# Reading a minibinder's interface with a DUF1036 protein

The surface this binder covers is an exposed strand and its neighbouring loops on a bacterial DUF1036 domain-containing protein. The 71-residue minibinder pairs its third strand with the target's through backbone hydrogen bonds and lays a helix alongside.

Target sequence: MQGAARAEFSVCNQSFDVMNVAVGRLHHDKFRTQGWWKIGPNQCASVIQDPLKSRYVYVFAKDVFGKELLNGSVPMCISPNYFVIDGEMDCLVRGFLLAKFIEVDTHKTQRWTIFITGQPN

Starting binder: MSLREKVRKMGRLAVREMLRFIEEFPDSEVVSIRAEIRQEGDLLELIFYITLRDEDGEEEVSMIVSLIVPQ

In silico complex, binder last:
């Protein structure tokens, strides 16, 4: 029964191009960032599949040219290739890169789906 | 993108996601659905509160759909 009520945080691409997505969340008292989910047009990725126990999730997205797609303000660690990084401090000293993530308040809901558009204003 | 356009796009996406979420509770009757819309910065959020009933009683589940328009 409990497993049938699936907790999930998904990111969906509503643009015409591929997006590369990284996420950050609290994991065992340390922030963990993971990347990359390569998400094609009109596709979604389930980036967190366990219960949303922390209130906040962090999201970063870039296009195929490396352009940041979200207006983020929270610096966290990333790497050019597939990564799982524990800790958000001293990214450069540890040989990682910095990226500005947005902070998403999940309100401790059971399901969160975020759609990222590519329509220019 | 205007707020009107954001709400239109959000509505279609949100209802689709909500209907998919409800399918995960096939043994439950949907008693009521209410929704709240809010904008926080670049995020337009729609929160569904869904009351489900089965042989054990009623419970409320919730989900959020949000839309971000890149600047």
């Amino acid at each position: 029964m409990q497993g049938a009520a699936r907790a999930e945080f998904s990111v969906c691409n509503q643009s015409f191009d591929v997006m590369n997505v990284a996420v950050g969340r609290l994991h065992h008292d340390k922030f963990r960032t993971q990347g990359w989910w390569k998400i094609g047009p009109n596709q979604c990725a389930s980036v967190i599949q366990d219960p949303l126990k922390s209130r906040y999730v962090y999201v970063f997205a870039k296009d195929v040219f490396g352009k940041e797609l979200l207006n983020g303000s929270v610096p966290m660690c990333i790497s050019p290739n597939y990564f799982v990084i524990d800790g958000e401090m001293d990214c450069l000293v540890r040989g990682f890169l910095l990226a500005k993530f947005i902070e998403v308040d999940t309100h401790k809901t059971q399901r969160w789906t975020i759609f990222i558009t590519g329509q220019p204003n | 993108m205007s707020l009107r356009e954001k709400v239109r796009k959000m509505g279609r996406l949100a209802v689709r996601e909500m209907l998919r979420f409800i399918e995960e509770f096939p043994d439950s009757e949907v008693v009521s659905i209410r929704a709240e819309i809010r904008q926080e910065g670049d995020l337009l959020e729609l929160i569904f509160y869904i009351t489900l009933r089965d042989e054990d009683g009623e419970e409320e589940v919730s989900m959020i759909v949000s839309l971000i328009v890149p600047q």

Every structure and binding outcome here comes from prediction, and none has been measured. Each round makes substitutions in the best design so far, and they carry forward only if they improve on it.

## The helix and the paired strands

Round 1 changes binder glutamate 24 to glutamine and aspartate 54 to serine. Glu24, on the helix, forms a salt bridge with target Arg111, while Asp54, in a loop, grazes target Met1. Predicted affinity falls. Gln24 still hydrogen bonds to the arginine, so the missing charge may be the cost, though Ser54 also loses its light contact.

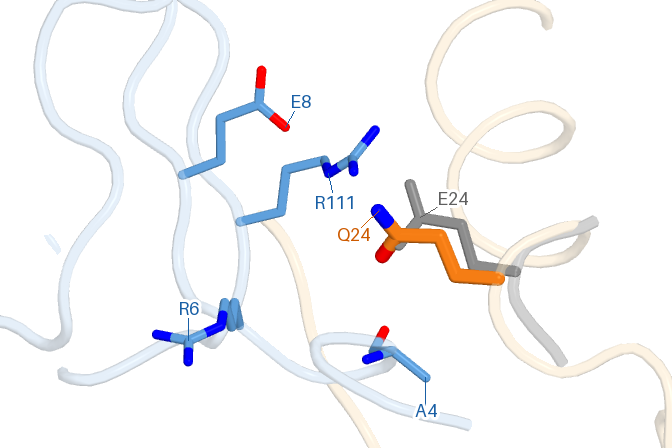
Glutamate 24 to glutamine, with the old side chain gray, the new one orange and target residues, including Arg6 and Arg111, blue. These views use one predicted model apiece and draw its polar contacts as dashes; the description keeps to bonds found in a majority of the models.

In round 2, leucine 43 goes to valine on the second strand and methionine 63 to glutamine on the third. Leu43 brushes target Ile114, and Met63 rests against target Arg111. Computed binding is about level. Val43 has no steady partner, but Gln63 still lies against the arginine, suggesting that this contact does not require methionine.

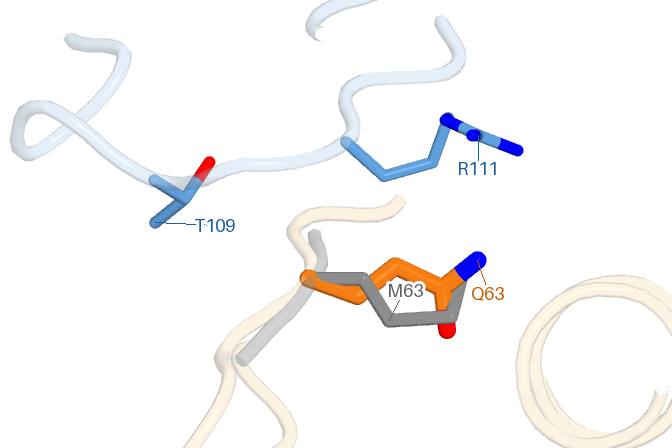
Methionine 63 to glutamine, beside target Thr109 and Arg111.

Round 3 takes glutamate 40 to aspartate and serine 66 to alanine. Glu40, on the first strand, has no lasting target contact. Ser66 touches and hydrogen bonds to target Trp112, while its backbone pairs with target Thr113 and Phe115.

Predicted affinity rises, and both substitutions are kept. Ala66 retains only the backbone bonds, and Asp40 sits near the like charge of target Asp105. These contacts do not explain the gain.

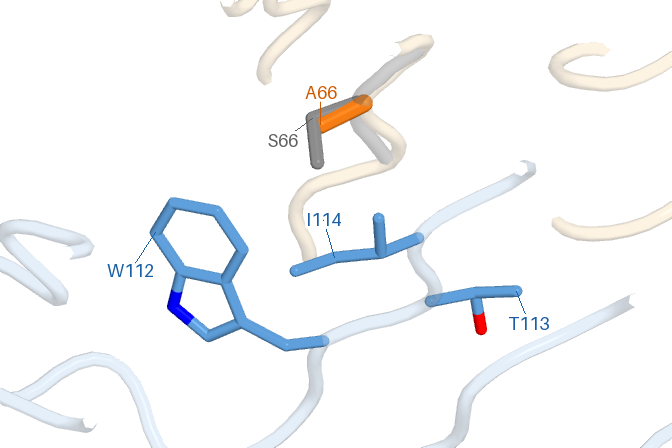
Serine 66 to alanine, opposite target Trp112, Thr113 and Ile114.

## Along the helix and around it

Round 4 changes glutamate 24 to leucine and leucine 43 to valine. Glu24 now bridges target Arg6 and Arg111, and Leu43 meets target Val104. The result is a predicted loss. Leu24 touches both arginines but cannot balance their charge, and Val43 just reaches target Ile102. Since Val43 is tolerated in round 2, the lost salt bridges are the likelier cause.

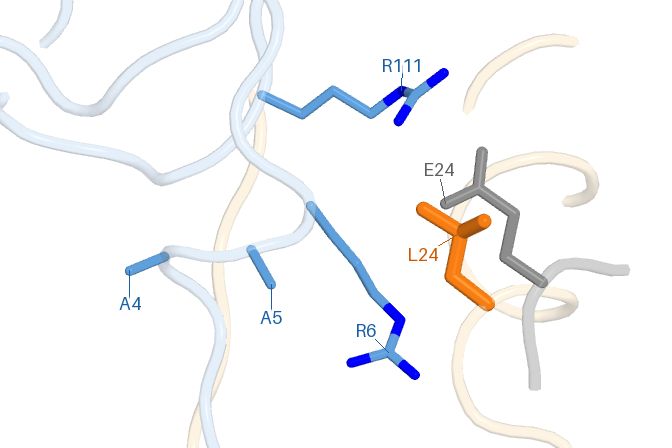
Glutamate 24 to leucine, with target Arg6 and Arg111.

Round 5 turns glutamate 17 to lysine and aspartate 42 to proline. Glu17, on the helix, lies against target Thr113 and Phe115, and loop residue Asp42 skims target Asn71. Predicted affinity hardly moves. Pro42 grazes target Ile102, and Lys17 keeps both of the glutamate's partners, so a long, flexible side chain may matter more there than its charge.

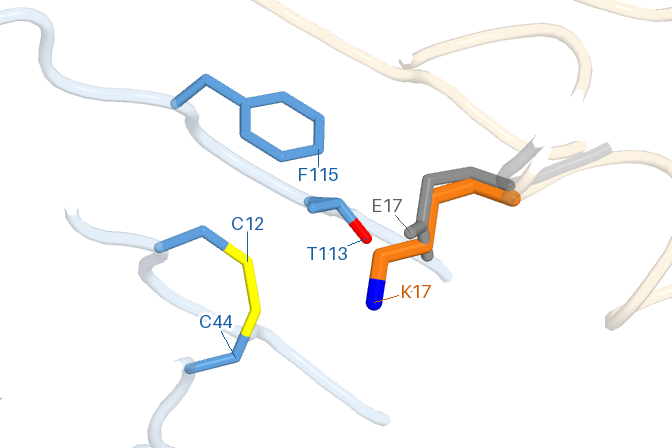
Glutamate 17 to lysine, near target Thr113 and Phe115.

In round 6, phenylalanine 25 goes to tyrosine and methionine 63 to leucine. Phe25, just past the helix, contacts target Ala5, and Met63 contacts target Arg111. Computed binding goes down. Leu63 holds its contact while Tyr25 has none, which may implicate the added hydroxyl, although neither substitution is tested alone.

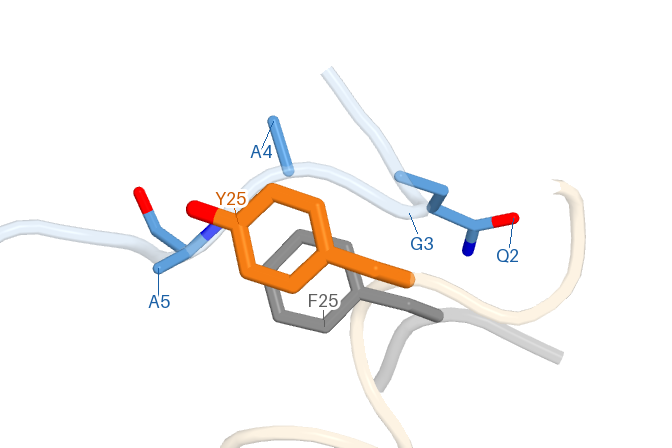
Phenylalanine 25 to tyrosine, by target Gln2 through Ala5.

Round 7 changes glutamate 17 to tyrosine, against target Thr113 and Phe115, and glutamate 24 to aspartate, at the bridges to target Arg6 and Arg111. Predicted affinity falls sharply. Tyr17 adds contacts with target Cys12 and Cys44, Asp24 bridges only Arg111, and binder Leu67 leaves target Phe115. Crowding by the ring, the acid's shorter reach, or both could be responsible.

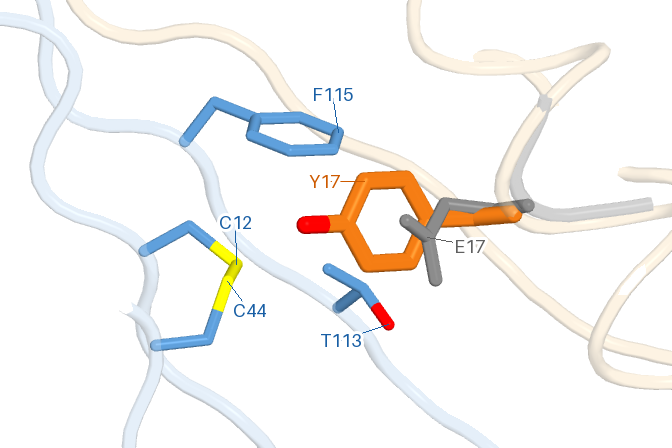
Glutamate 17 to tyrosine, among target Cys12, Cys44, Thr113 and Phe115.

## The helix and the binder's sheet

Round 8 makes one substitution, leucine 52 to isoleucine, at a second-strand position with no stable target contact. The predicted effect is negative. Ile52 has no partner either, and binder Pro70 parts from target Leu69. Moving the side chain's branch may disturb the binder's own packing.

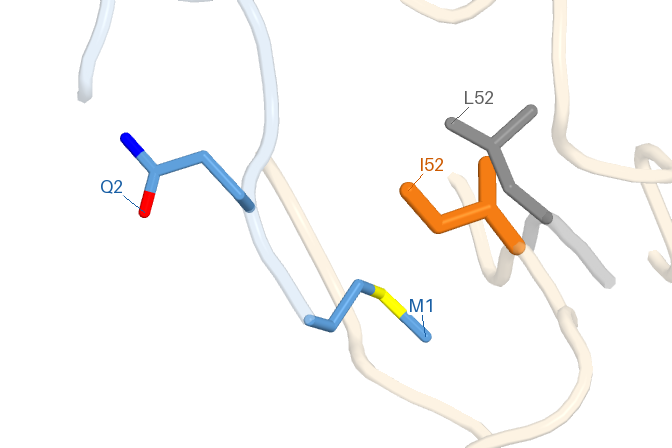
Leucine 52 to isoleucine, with target Met1 and Gln2.

Round 9 takes phenylalanine 21 to glutamate and leucine 67 to isoleucine. Phe21, on the helix, touches target Ala5 and Arg111, while Leu67, on the third strand, touches target Phe115 and Thr117. Computed binding drops. Glu21 bridges to Arg111, but binder Glu24 loses that bridge, and Ile67 keeps only Thr117. The design seems to give up packing merely to relocate a charge pair.

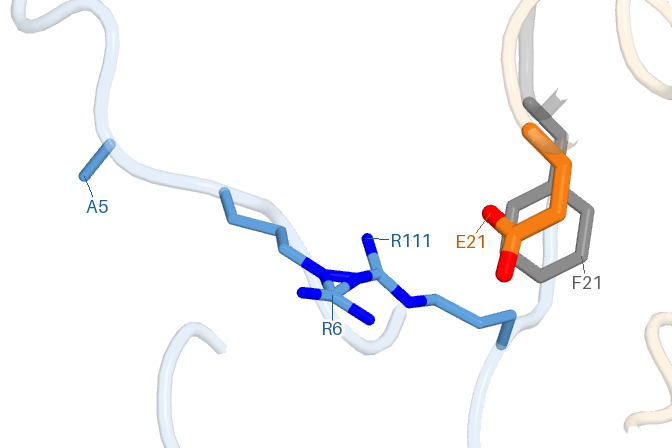
Phenylalanine 21 to glutamate, near target Ala5, Arg6 and Arg111.

Round 10 trims both leucine 52 and aspartate 56 to alanine. Leu52 has no regular target partner, and Asp56, in a loop, brushes target Met1. This brings a predicted loss. Ala52 now contacts Met1, while Ala56 does not. As in round 8, leucine may be supporting the binder's fold.

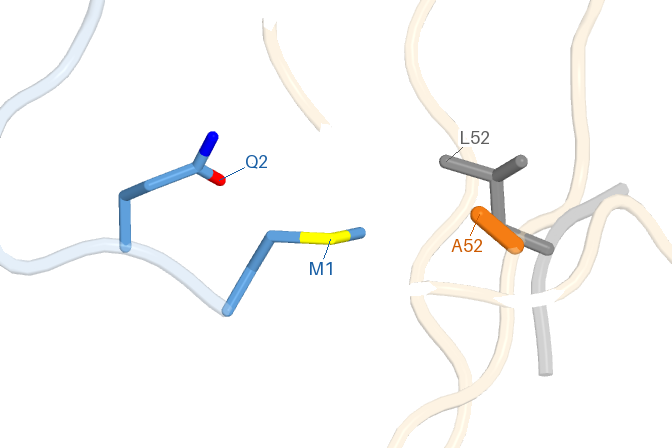
Leucine 52 to alanine, beside target Met1 and Gln2.

Round 11 changes only phenylalanine 21 to leucine, replacing the ring that meets target Ala5 and Arg111. Predicted affinity falls. Leu21 reaches just the arginine, whose flat charged group probably sits better against an aromatic face than against a branched chain.

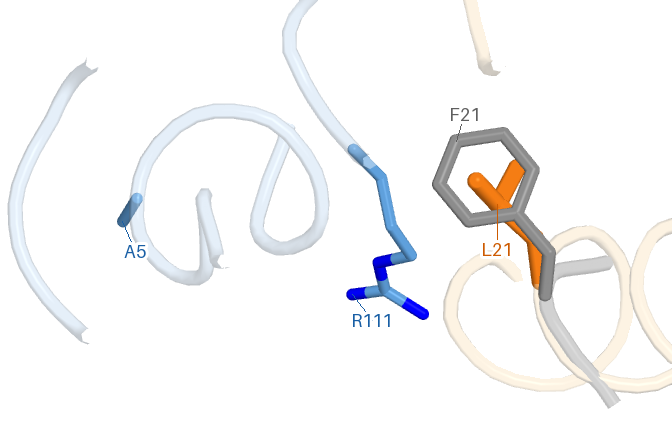
Phenylalanine 21 to leucine, with target Ala5 and Arg111.

In round 12, methionine 10 goes to leucine on the helix and isoleucine 37 to leucine on the first strand. Neither original residue steadily touches the target. Computed binding goes up, and both substitutions carry forward.

The new leucines also lack target contacts, but binder Leu43 gains target Ile114, and binder Ser62 forms backbone bonds with target Gln110. Better internal packing could be adjusting how the sheet meets the target.

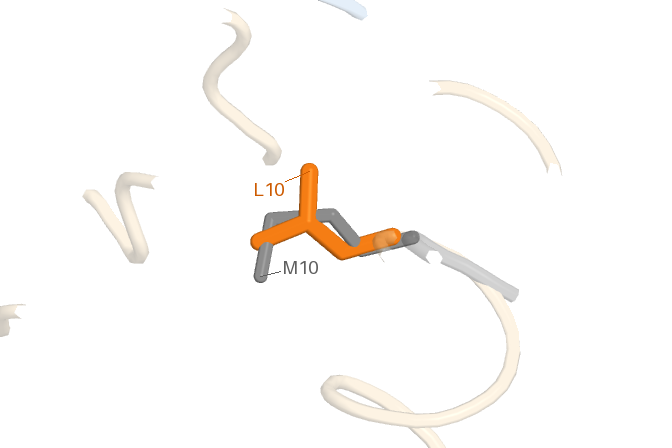
Methionine 10 to leucine, with no target residue near enough to draw.

## The strands and their flanking contacts

Round 13 changes leucine 43 to isoleucine and leucine 67 to phenylalanine. Leu43 sits against target Val104 and Ile114, and Leu67 against target Phe115 and Thr117. The predicted loss is large. Ile43 only skims target Ile102 through Val104, and although Phe67 keeps its partners, binder Ile68 loses target Ile116. Looser packing at one site and excess bulk at the other may both contribute.

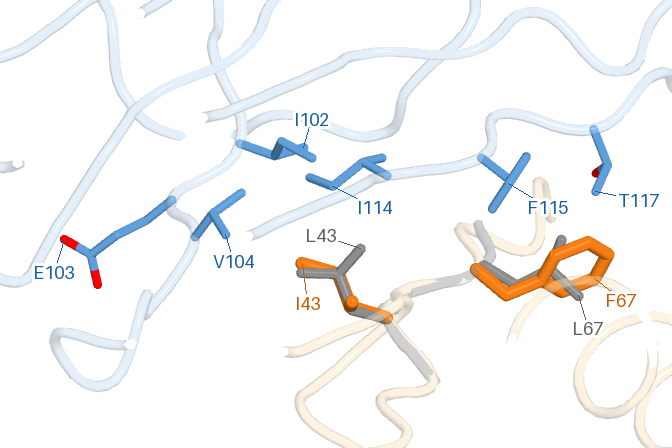
Leucine 67 to phenylalanine and leucine 43 to isoleucine, with target Val104, Ile114, Phe115 and Thr117.

Round 14 turns arginine 38 to histidine and glutamate 59 to lysine. On the first strand, Arg38 hydrogen bonds to target His107, while Glu59, on the third, has no steady partner. Predicted affinity is essentially unchanged. Neither new residue engages the target, so that hydrogen bond looks dispensable.

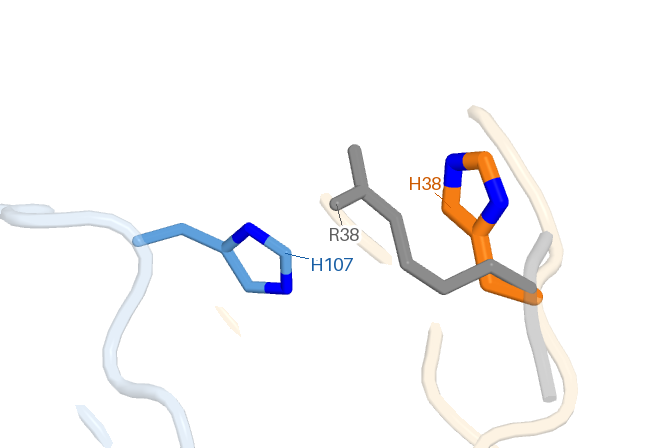
Arginine 38 to histidine, near target His107.

Round 15 takes serine 62 to glycine and methionine 63 to proline. Ser62 touches target Thr109 and hydrogen bonds to target Gln110, and Met63 leans on target Arg111. Computed binding stays about the same. Gly62 loses its contacts, and Pro63 only grazes the arginine. Both residue types usually weaken strands, so this end of the pairing may contribute little.

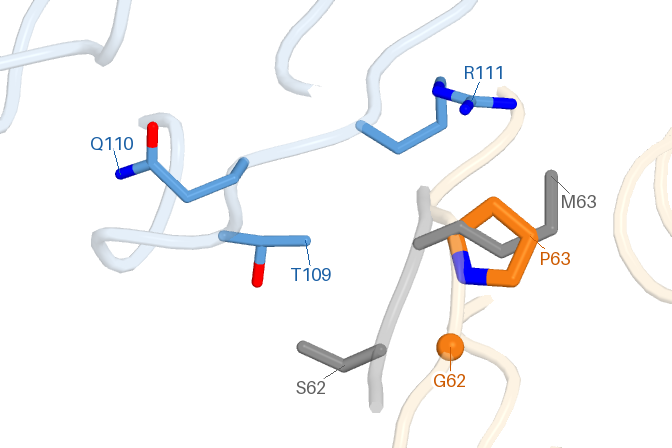
Serine 62 to glycine and methionine 63 to proline, opposite target Thr109, Gln110 and Arg111.

Round 16 changes isoleucine 64 to threonine. Ile64 nestles against target His107, Thr109 and Trp112, with its backbone bonded to target Arg111 and Thr113. Predicted affinity rises strongly, and the substitution is kept.

Thr64 preserves the backbone bonds and the Trp112 contact while adding a hydrogen bond to Thr109. Farther along, binder Gln71 pairs with the backbone of target Leu69. Threonine shares isoleucine's strand-friendly branching, and its hydroxyl probably suits this polar target loop better.

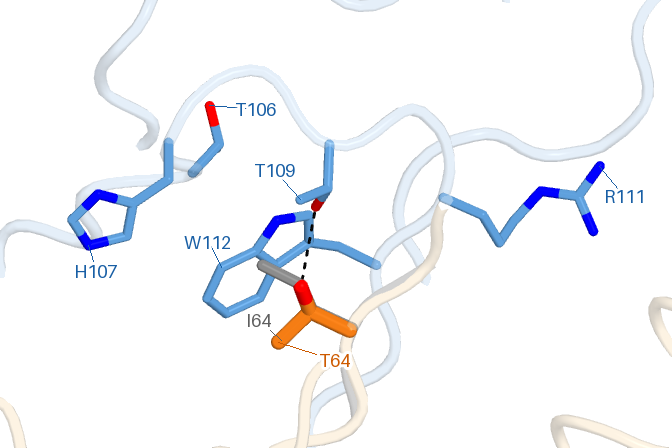
Isoleucine 64 to threonine, among target His107, Thr109, Arg111 and Trp112.

In round 17, glutamate 24 goes to tyrosine and leucine 43 to phenylalanine. Glu24 bridges target Arg111, and Leu43 contacts target Val104 and Ile114. The predicted effect is negative. Tyr24 touches and hydrogen bonds to the arginine without pairing its charge, and Phe43 trades Ile114 for target Ile102. Either change could account for the loss.

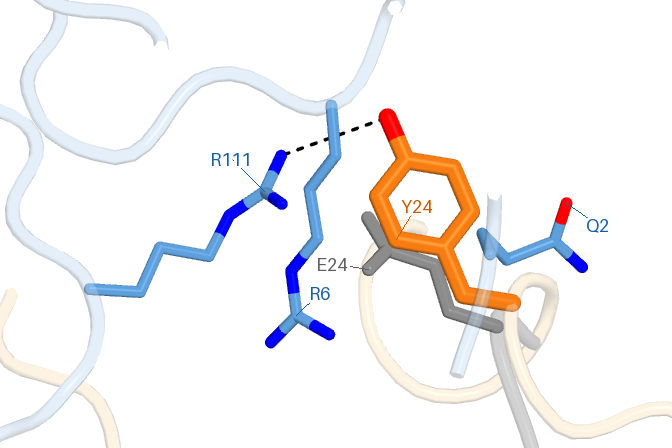
Glutamate 24 to tyrosine, with target Gln2, Arg6 and Arg111.

## The whole interface

The best design overall comes from round 16. It carries Leu10, Leu37, Asp40, Thr64 and Ala66, and its predicted binding is far better than the starting binder's, with a confidently modelled interface.

Final binder: MSLREKVRKLGRLAVREMLRFIEEFPDSEVVSIRAELRQDGDLLELIFYITLRDEDGEEEVSMTVALIVPQ

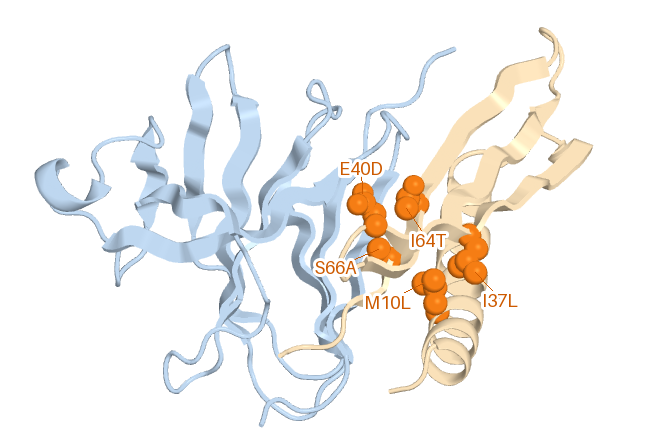
The final complex, with the target pale blue, the binder pale orange and side chains that differ from the start as orange spheres.

The predictions favor a binder whose backbone at positions 64, 66 and 68 pairs with the target strand from Arg111 to Thr117. The clearest side-chain preference is threonine at binder position 64, within hydrogen-bonding reach of target Thr109. Alanine suffices at 66, and leucines at 10 and 37 are favored when introduced together.

On the helix, the predictions favor phenylalanine at 21 and glutamate at 24, both meeting target Arg111. Every replacement of Glu24 accompanies a predicted loss, though always alongside another substitution. Leucine remains the best-supported choice at binder positions 43 and 67, against the target's hydrophobic side chains, and at 52. Positions 38, 62 and 63 appear more forgiving.

The changes to avoid, by these predictions, are removing the ring at 21, neutralizing or shortening the acid at 24, and reshaping the leucine at 52. Aromatic bulk at 17, 43 or 67 also looks risky, although that evidence comes only from paired substitutions.